# Antibody Fv variants against a Pseudomonas DUF3077 protein

On its target, a DUF3077 domain-containing protein from Pseudomonas, this antibody Fv covers a largely polar helix and the loop that follows it. The surface offers charged side chains, accessible backbone and an exposed leucine.

Target sequence: MKQIVVPLSPAAMHRLDLDQCLPGDLEQCSLSAEHYQQLWDSGLIERLNRQLGCLIDEHEDASIQGAEALATAQALIEQTPLAPALKTSLLQLTTLARAKASGLFFYF

Starting Fv: VH: QVQLVQSGAEVKKPGASVKVSCKASGYTSIYAFMNWVRQAPRQGLEWMGMIAIVNGQTRYAQKFKDRVTMTRDTSTSTVYMELSSLRSEDTAVYYCARSPYGLNPSSALDYWGQGTLVTVSS VL: DIVMTQTPLSLSVTPGQPASISCRSSESLQDPFGINFLYWYLHKPGQPPQLLIYLASNRASGVPDRFSGSGSGTDFTLKISRVEAEDVGVYYCMQDRNLRYTFGGGTKVEIK

In silico complex, binder last:
């Protein structure tokens, strides 16, 4: 299952890094095969990688962390034509990551 | 002016490891990928992988992923490439090369180090 | 991996005459915004490679205007309008479509 997650506290982020999450640690978006493919076909993942150096791919875990990086990610998501439900979910996660001083973590 | 200066030539035996350094000097941005590209004798250029300077995240070419490790030391503006389990076919000149990134489309492999000859012989 | 095929393998050119090098990719190098992630490099003996052309058609800083790049999608061409002695070396195309770089096999250019 392809997912994007936001750890909701510094402790949750630390547990995520150790693969030891507790209930309530994460907010997440599970991606359908169609939505997953759309992230790639739209060019969004490539633009995130090129503008932020986050190197998201299908083989390694990746993240976007930091206030400036997350603000840039939000702007790129806003600019990218995506299915409305997918775009809404991504913007909600990104807004949450910014509010919590957390990050977007990609499990592709 | 940006310059990339690499460590000196190395001679290694099969099975050993080598660690090559690449130090950036002059004005440089942390918003760059540092790449490693090699050229074996009478062969073409071969990309080995990259490291994002700002966050240390790496991407390796599939051929090398089990043997290569790239790291950076931001305090010295230096990137390292370590290749393990060396074989004679790893004899090559190893280059570091910079690819900037950011909000505008940018070039790739725009500045190159001088190259480091690594010779693997028994 | 995206395979890059260059032709010819070598060129022997009379000074002052044009040269043309072809690069073909196994997949489109064009992104959804129409940008072609194709680059050309010159590798002279005793020097590191140098960037000539970025994003298919843009000359890098300091590169003479006798060098030009063209093409899109899967077919790209580097042209040298008048070959000079300093242009001798091996020319490589490279793709950066997905931040996983691959190079063409190279084209050796010599003066005859």
């Amino acid at each position: 299952m392809k997912q994007i997650v936001v750890p909701l506290s510094p402790a949750a982020m630390h547990r995520l890094d150790l693969d030891q999450c507790l209930p309530g640690d994460l907010e997440q978006c599970s991606l359908s095969a169609e939505h997953y493919q759309q992230l790639w076909d739209s060019g969004l993942i490539e633009r995130l990688n090129r503008q932020l150096g986050c190197l998201i791919d299908e083989h390694e875990d990746a993240s976007i962390q930091g206030a400036e990086a997350l603000a840039t990610a939000q702007a790129l998501i806003e600019q990218t034509p995506l299915a409305p439900a997918l775009k809404t979910s991504l913007l909600q996660l990104t807004t949450l990551a910014r509010a919590k001083a957390s990050g977007l973590f990609f499990y592709f | 002016q940006v310059q990339l200066v690499q460590s000196g030539a190395e001679v290694k035996k099969p099975g050993a490891s080598v660690k090559v350094s690449c130090k950036a000097s002059g004005y440089t941005s942390i918003y760059a990928f540092m790449n490693w590209v090699r050229q074996a004798p009478r062969q073409g250029l071969e990309w080995m992988g990259m490291i994002a300077i700002v966050n240390g995240q790496t991407r390796y070419a599939q051929k090398f992923k089990d043997r290569v490790t790239m790291t950076r030391d931001t305090s010295t503006s230096t990137v390292y490439m370590e290749l393990s389990s060396l074989r004679s076919e790893d004899t090559a000149v190893y280059y570091c090369a910079r690819s900037p990134y950011g909000l505008n489309p940018s070039s790739a492999l725009d500045y190159w180090g001088q190259g480091t000859l690594v010779t693997v012989s028994s | 991996d995206i395979v890059m095929t260059q032709t010819p393998l070598s060129l022997s050119v009379t000074p002052g005459q044009p040269a043309s090098i072809s690069c073909r990719s196994s997949e489109s190098l064009q992104d959804p915004f129409g940008i072609n992630f194709l680059y050309w490099y010159l590798h002279k003996p005793g020097q590191p490679p140098q960037l000539l052309i970025y994003l298919a058609s843009n000359r890098a800083s300091g590169v003479p205007d006798r060098f030009s790049g063209s093409g899109s999608g899967t077919d790209f061409t580097l042209k040298i309008s008048r070959v000079e002695a300093e242009d001798v070396g091996v020319y490589y195309c490279m793709q950066d479509r997905n931040l996983r770089y691959t190079f063409g096999g190279g084209t050796k250019v010599e003066i005859k």

Nothing here is measured: every structure is predicted, and every outcome is computed from the modelled interface. Antibody residues are marked HC (heavy chain) or LC (light chain) and numbered sequentially along each chain; unmarked residues belong to the target. Each mutant is made from, and compared with, the best design so far.

## 1. HC Leu103

Changing HC leucine 103 to valine leaves the modelled interface about the same, and leucine stays. This CDR-H3 residue's backbone hydrogen-bonds to Gln51, whereas valine makes no stable contact with the target. That bond apparently contributes little.

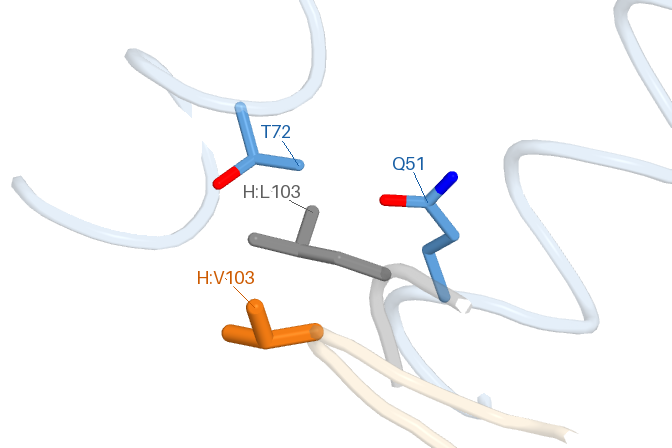
HC leucine 103 to valine, with the old side chain in gray, the new one in orange, and target Gln51 and Thr72 in blue. Each close-up shows one of several predicted models, with close polar atoms joined by dashes; the text counts only contacts that most of the models share.

## 2. HC Arg59

With HC arginine 59 to valine, the modelled interface deteriorates sharply, and the substitution is dropped. From CDR-H2, arginine lies against Leu55, hydrogen-bonds to the backbone of Leu55 and Ile56, and forms a salt bridge with Asp57. Valine lacks the reach and charge to do the same, a likely cause, although the mutant's placement is too uncertain for its contacts to be read.

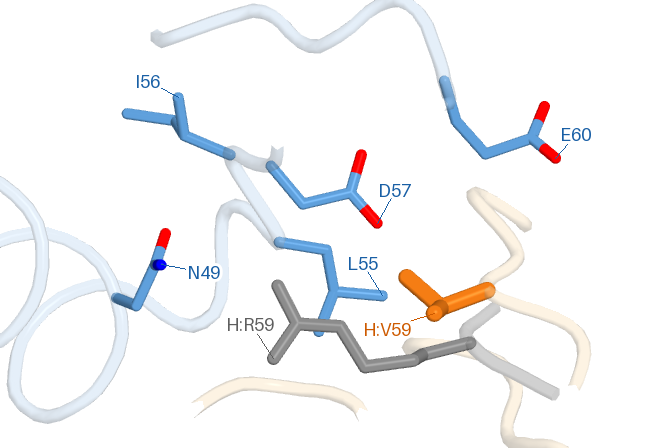
HC arginine 59 to valine, with target Leu55, Ile56 and Asp57.

## 3. LC Asn98

The modelled interface improves on changing LC asparagine 98 to glycine, which is carried forward. Asparagine only grazes Arg50, while glycine makes a backbone hydrogen bond to Glu46. Neighbouring LC Arg97 loses its backbone bond to Arg50. Glycine's conformational freedom may let CDR-L3 settle more comfortably against the helix.

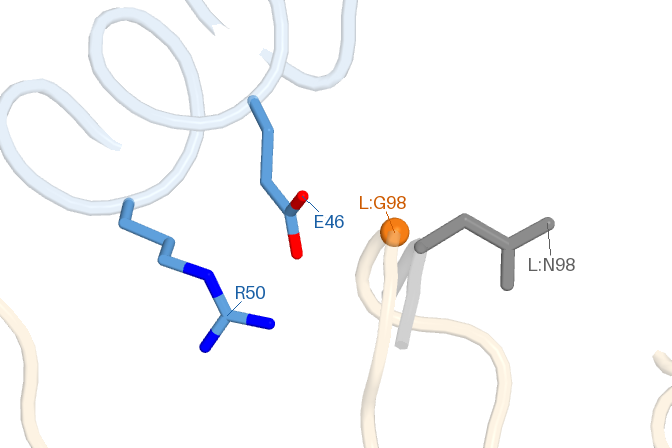
LC asparagine 98 to glycine, beside target Glu46 and Arg50.

## 4. HC Ala52

Changing HC alanine 52 to valine improves the modelled interface, and this mutant becomes the best design so far. Alanine, in CDR-H2, scarcely reaches Gly53 and Leu55; the larger valine packs against Leu55. The added hydrophobic contact seems to outweigh the loss of hydrogen bonds from HC Asn55, HC Gln57 and HC Arg59 to the backbone of Gly53, Cys54 and Ile56, respectively.

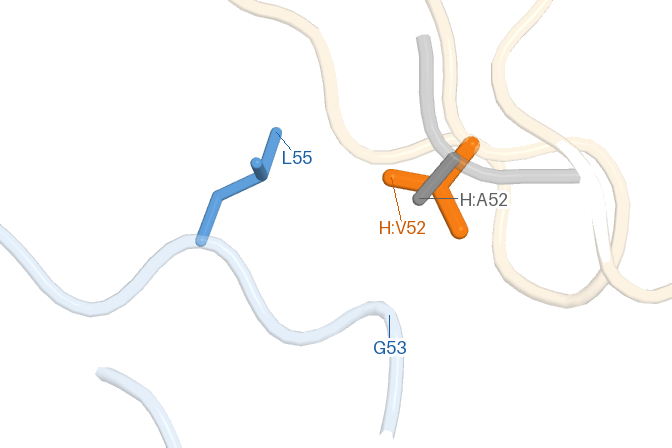
HC alanine 52 to valine, with target Gly53 and Leu55.

## 5. HC Gly102

The substitution of HC glycine 102 to isoleucine makes the modelled interface deteriorate, so glycine remains. Its main-chain hydrogen bond to the backbone of Arg50 gives way to a glancing contact with Gln51, although HC Val52 gains packing against Gly53. A bulky, branched residue probably keeps CDR-H3 from approaching the helix as closely.

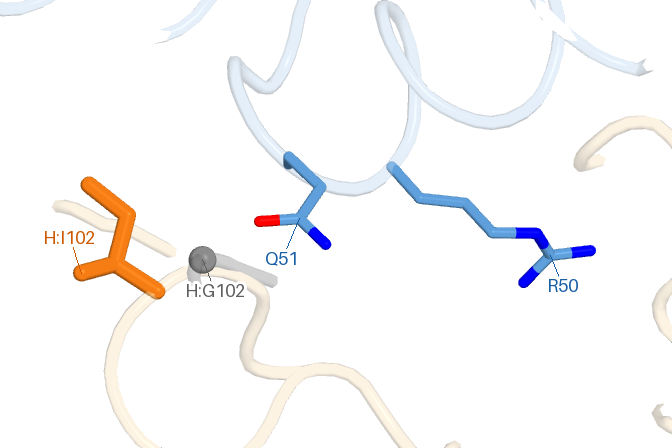
HC glycine 102 to isoleucine, near target Arg50 and Gln51.

## 6. HC Tyr101

A large deterioration of the modelled interface follows the change of HC tyrosine 101 to asparagine, which is discarded. Tyrosine rests on Leu52 and Gly53, where the helix runs into the loop. Asparagine merely brushes Arg50 and Gln51, suggesting that a small amide cannot cover this turn as a broad aromatic ring does.

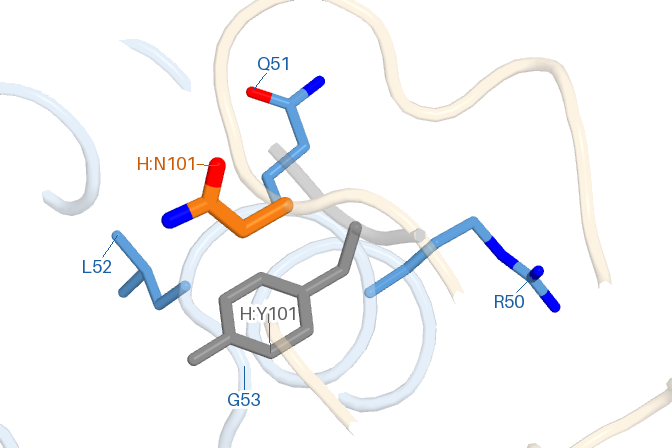
HC tyrosine 101 to asparagine, with target Arg50, Gln51, Leu52 and Gly53.

## 7. HC Thr58

With HC threonine 58 to tyrosine, the modelled interface is essentially unchanged, and threonine is retained. Threonine makes marginal contact with Leu55 and Glu60, and tyrosine only skims Leu55. HC Val52 gains contact with Gly53, but the new ring itself appears to find little to hold from this part of CDR-H2.

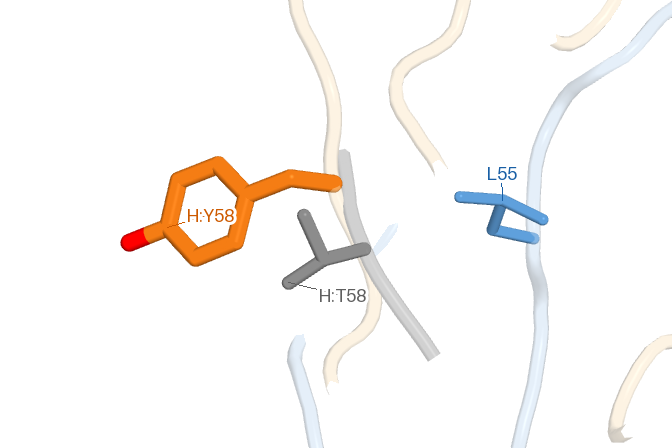
HC threonine 58 to tyrosine, near target Leu55.

## 8. LC Pro32

The modelled interface deteriorates with LC proline 32 to glycine, so proline stays. Its ring sits against Ser42 and Gly43, while glycine hardly meets Ser42. Contacts shift elsewhere too: among other changes, LC Arg100 gains a salt bridge with Asp57 and HC Gln57 comes off Leu55. Proline plausibly supplies both packing surface and rigidity to CDR-L1.

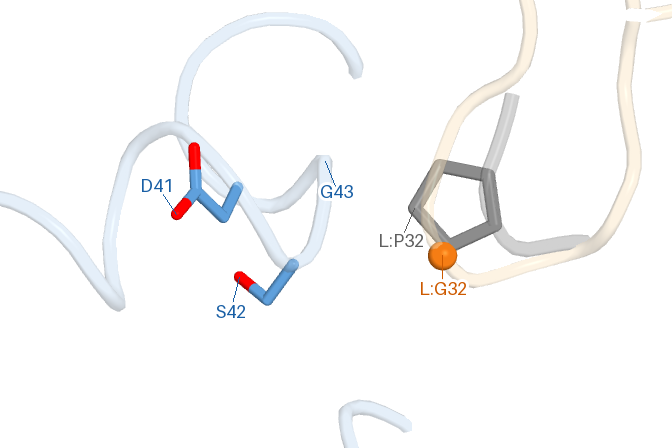
LC proline 32 to glycine, with target Asp41, Ser42 and Gly43.

## 9. HC Gln57

On changing HC glutamine 57 to lysine, the modelled interface improves, and lysine is kept. Glutamine packs against Leu55 alone. Lysine lies along Cys54 and Leu55, forms a salt bridge with Glu60 and hydrogen-bonds to the backbone of Asp61, while HC Asn55 regains its bond to Gly53. A long aliphatic chain with a positive tip seems well matched to a loop that runs from hydrophobic to acidic.

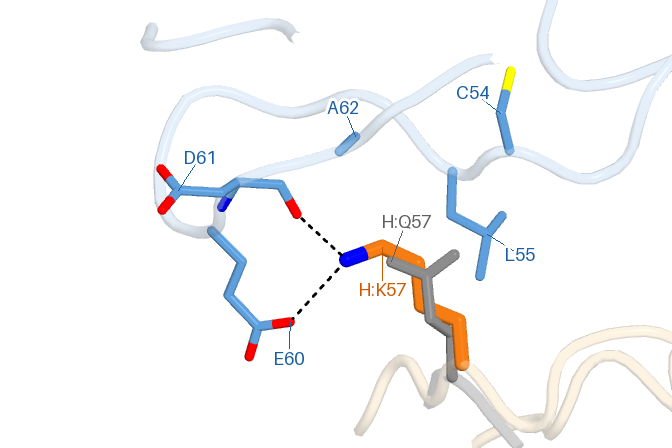
HC glutamine 57 to lysine, with target Cys54, Leu55, Glu60 and Asp61.

## 10. LC Arg97

Shortening LC arginine 97 to alanine causes the modelled interface to deteriorate, and the mutant is set aside. In the best design so far, this arginine forms a salt bridge with Glu46. Alanine has only faint contact with Glu46 and Arg50, so the lost charge pair is the likely cost.

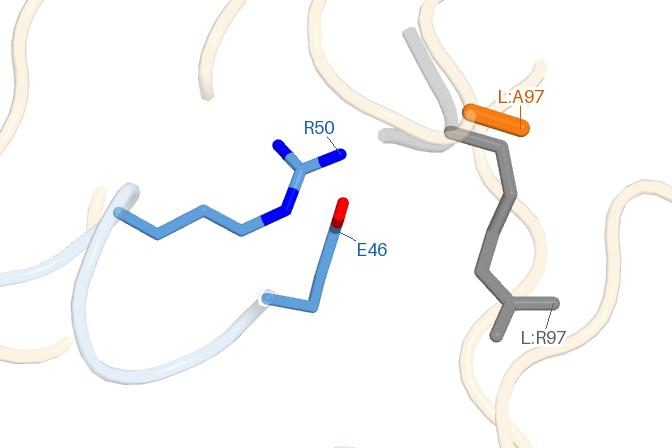
LC arginine 97 to alanine, beside target Glu46 and Arg50.

## 11. LC Leu99

With LC leucine 99 to glutamine, the modelled interface deteriorates; leucine stays. Leucine packs against Asn49 and Arg50, but glutamine keeps only Asn49. Although HC Pro105 picks up Arg50, HC Met50 leaves Leu55, and the hydrogen bonds from HC Asn55 to Gly53 and LC Gly98 to Glu46 disappear. A polar amide may fit less well against the aliphatic stem of Arg50.

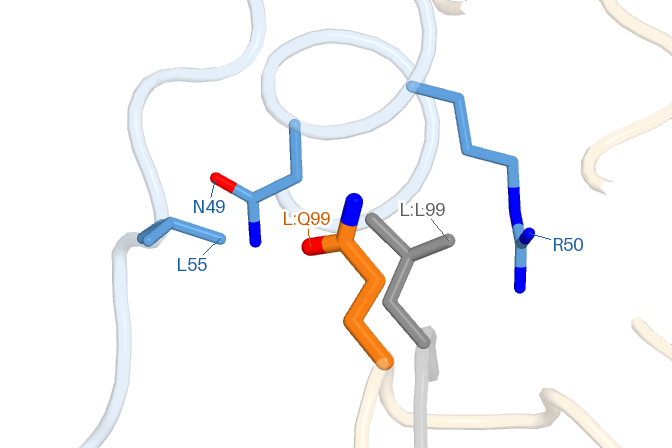
LC leucine 99 to glutamine, with target Asn49, Arg50 and Leu55.

## 12. HC Arg59

The modelled interface deteriorates after the substitution of HC arginine 59 to methionine, which is not kept. Arginine at this stage packs against Leu55, whereas methionine only grazes Leu55 and Asp57. HC Met50 also loses its packing, and HC Asn55 and LC Gly98 their hydrogen bonds. Taken with the valine mutant, this suggests that length alone is insufficient and that arginine's charged, hydrogen-bonding end matters.

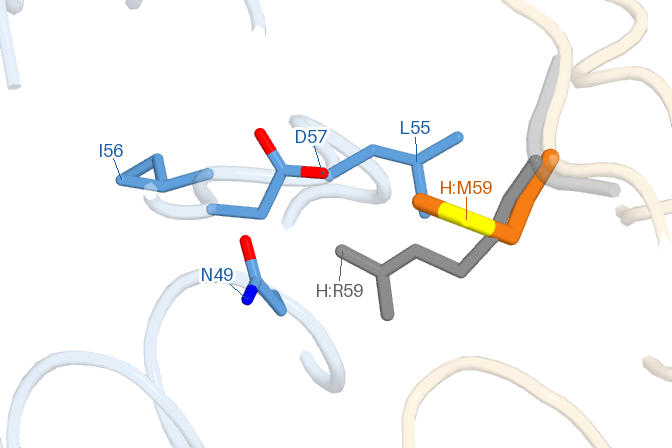
HC arginine 59 to methionine, near target Leu55, Ile56 and Asp57.

## 13. LC Leu29

Changing LC leucine 29 to valine improves the modelled interface, and valine is carried forward. Neither residue makes a lasting contact with the target. Nearby LC Phe33 gains packing against Gly43, while HC Met50 loses Leu55. The smaller side chain may adjust the shape of CDR-L1, but the contacts do not establish the cause.

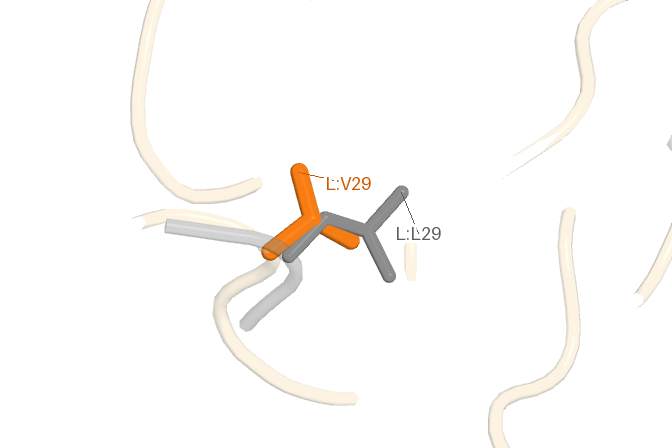
LC leucine 29 to valine, with no target residue close enough to be drawn.

## 14. LC Leu99

With LC leucine 99 to phenylalanine, the modelled interface deteriorates severely, and leucine is retained. The ring keeps leucine's contacts with Asn49 and Arg50 and adds Leu55, which HC Phe33 and HC Met50 also now reach. However, HC Asn55 and HC Arg59 lose their hydrogen bonds to the backbone of Gly53 and Ile56. The extra bulk may wedge the target loop out of register with CDR-H2.

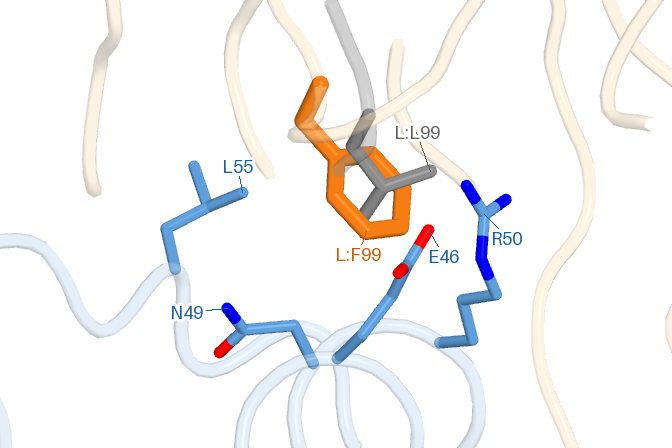
LC leucine 99 to phenylalanine, with target Glu46, Asn49, Arg50 and Leu55.

## 15. HC Leu103

The modelled interface holds about level with HC leucine 103 to asparagine, so the best design so far stands. Neither residue engages the target consistently in this background. As with valine, the result suggests that this side chain matters little to recognition.

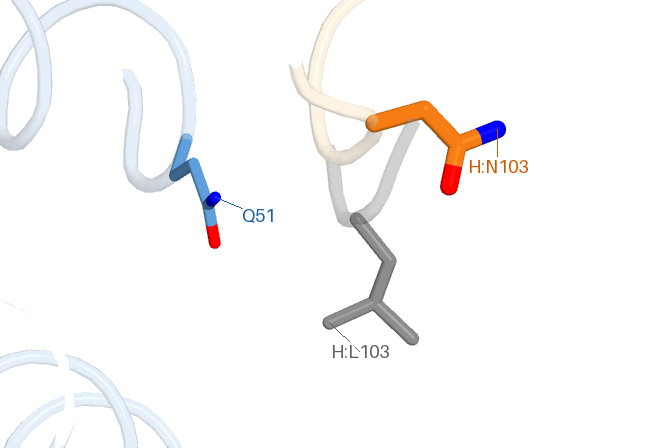
HC leucine 103 to asparagine, near target Gln51.

## The resulting design

The best design overall combines LC asparagine 98 to glycine, HC alanine 52 to valine, HC glutamine 57 to lysine and LC leucine 29 to valine. Its modelled interface improves greatly on the starting one and is predicted with confidence.

Final Fv: VH: QVQLVQSGAEVKKPGASVKVSCKASGYTSIYAFMNWVRQAPRQGLEWMGMIVIVNGKTRYAQKFKDRVTMTRDTSTSTVYMELSSLRSEDTAVYYCARSPYGLNPSSALDYWGQGTLVTVSS VL: DIVMTQTPLSLSVTPGQPASISCRSSESVQDPFGINFLYWYLHKPGQPPQLLIYLASNRASGVPDRFSGSGSGTDFTLKISRVEAEDVGVYYCMQDRGLRYTFGGGTKVEIK

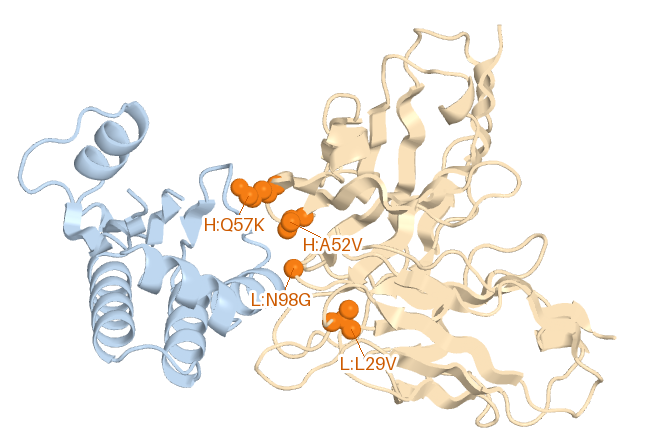
The whole final complex, with the target in pale blue, the Fv in pale orange and the side chains that differ from the start as orange spheres.

## What this target wants from a binder

Along the helix, the predictions favor complementary charges: LC Asp96 pairs with Arg50, and LC Arg97 with Glu46. They also favor glycine at HC 102 and LC 98, where the antibody backbone hydrogen-bonds to the target. LC Pro32 and LC Phe33 cover the area around Gly43, perhaps helped indirectly by valine at LC 29, while LC Phe37 and LC Leu99 lie against Arg50. The roles of LC Asp96 and these phenylalanines rest on contacts alone, as no mutant tests them.

Where the helix ends, the preference is for a broad ring at HC 101. Along the loop, it is for valine at HC 52 against Gly53 and Leu55, and for long, positive side chains at HC 57 and HC 59 that pack against Leu55 and hydrogen-bond to the target backbone. The salt bridge from HC Lys57 to Glu60 is absent from the final model, so it is a less dependable feature.

The predictions argue most strongly against valine at HC 59, asparagine at HC 101 and phenylalanine at LC 99. They also disfavor methionine at HC 59, a polar amide at LC 99, bulk at HC 102, and trimming LC Pro32 or LC Arg97. HC 58 and HC 103 tolerate the substitutions tried but show no predicted gain from them.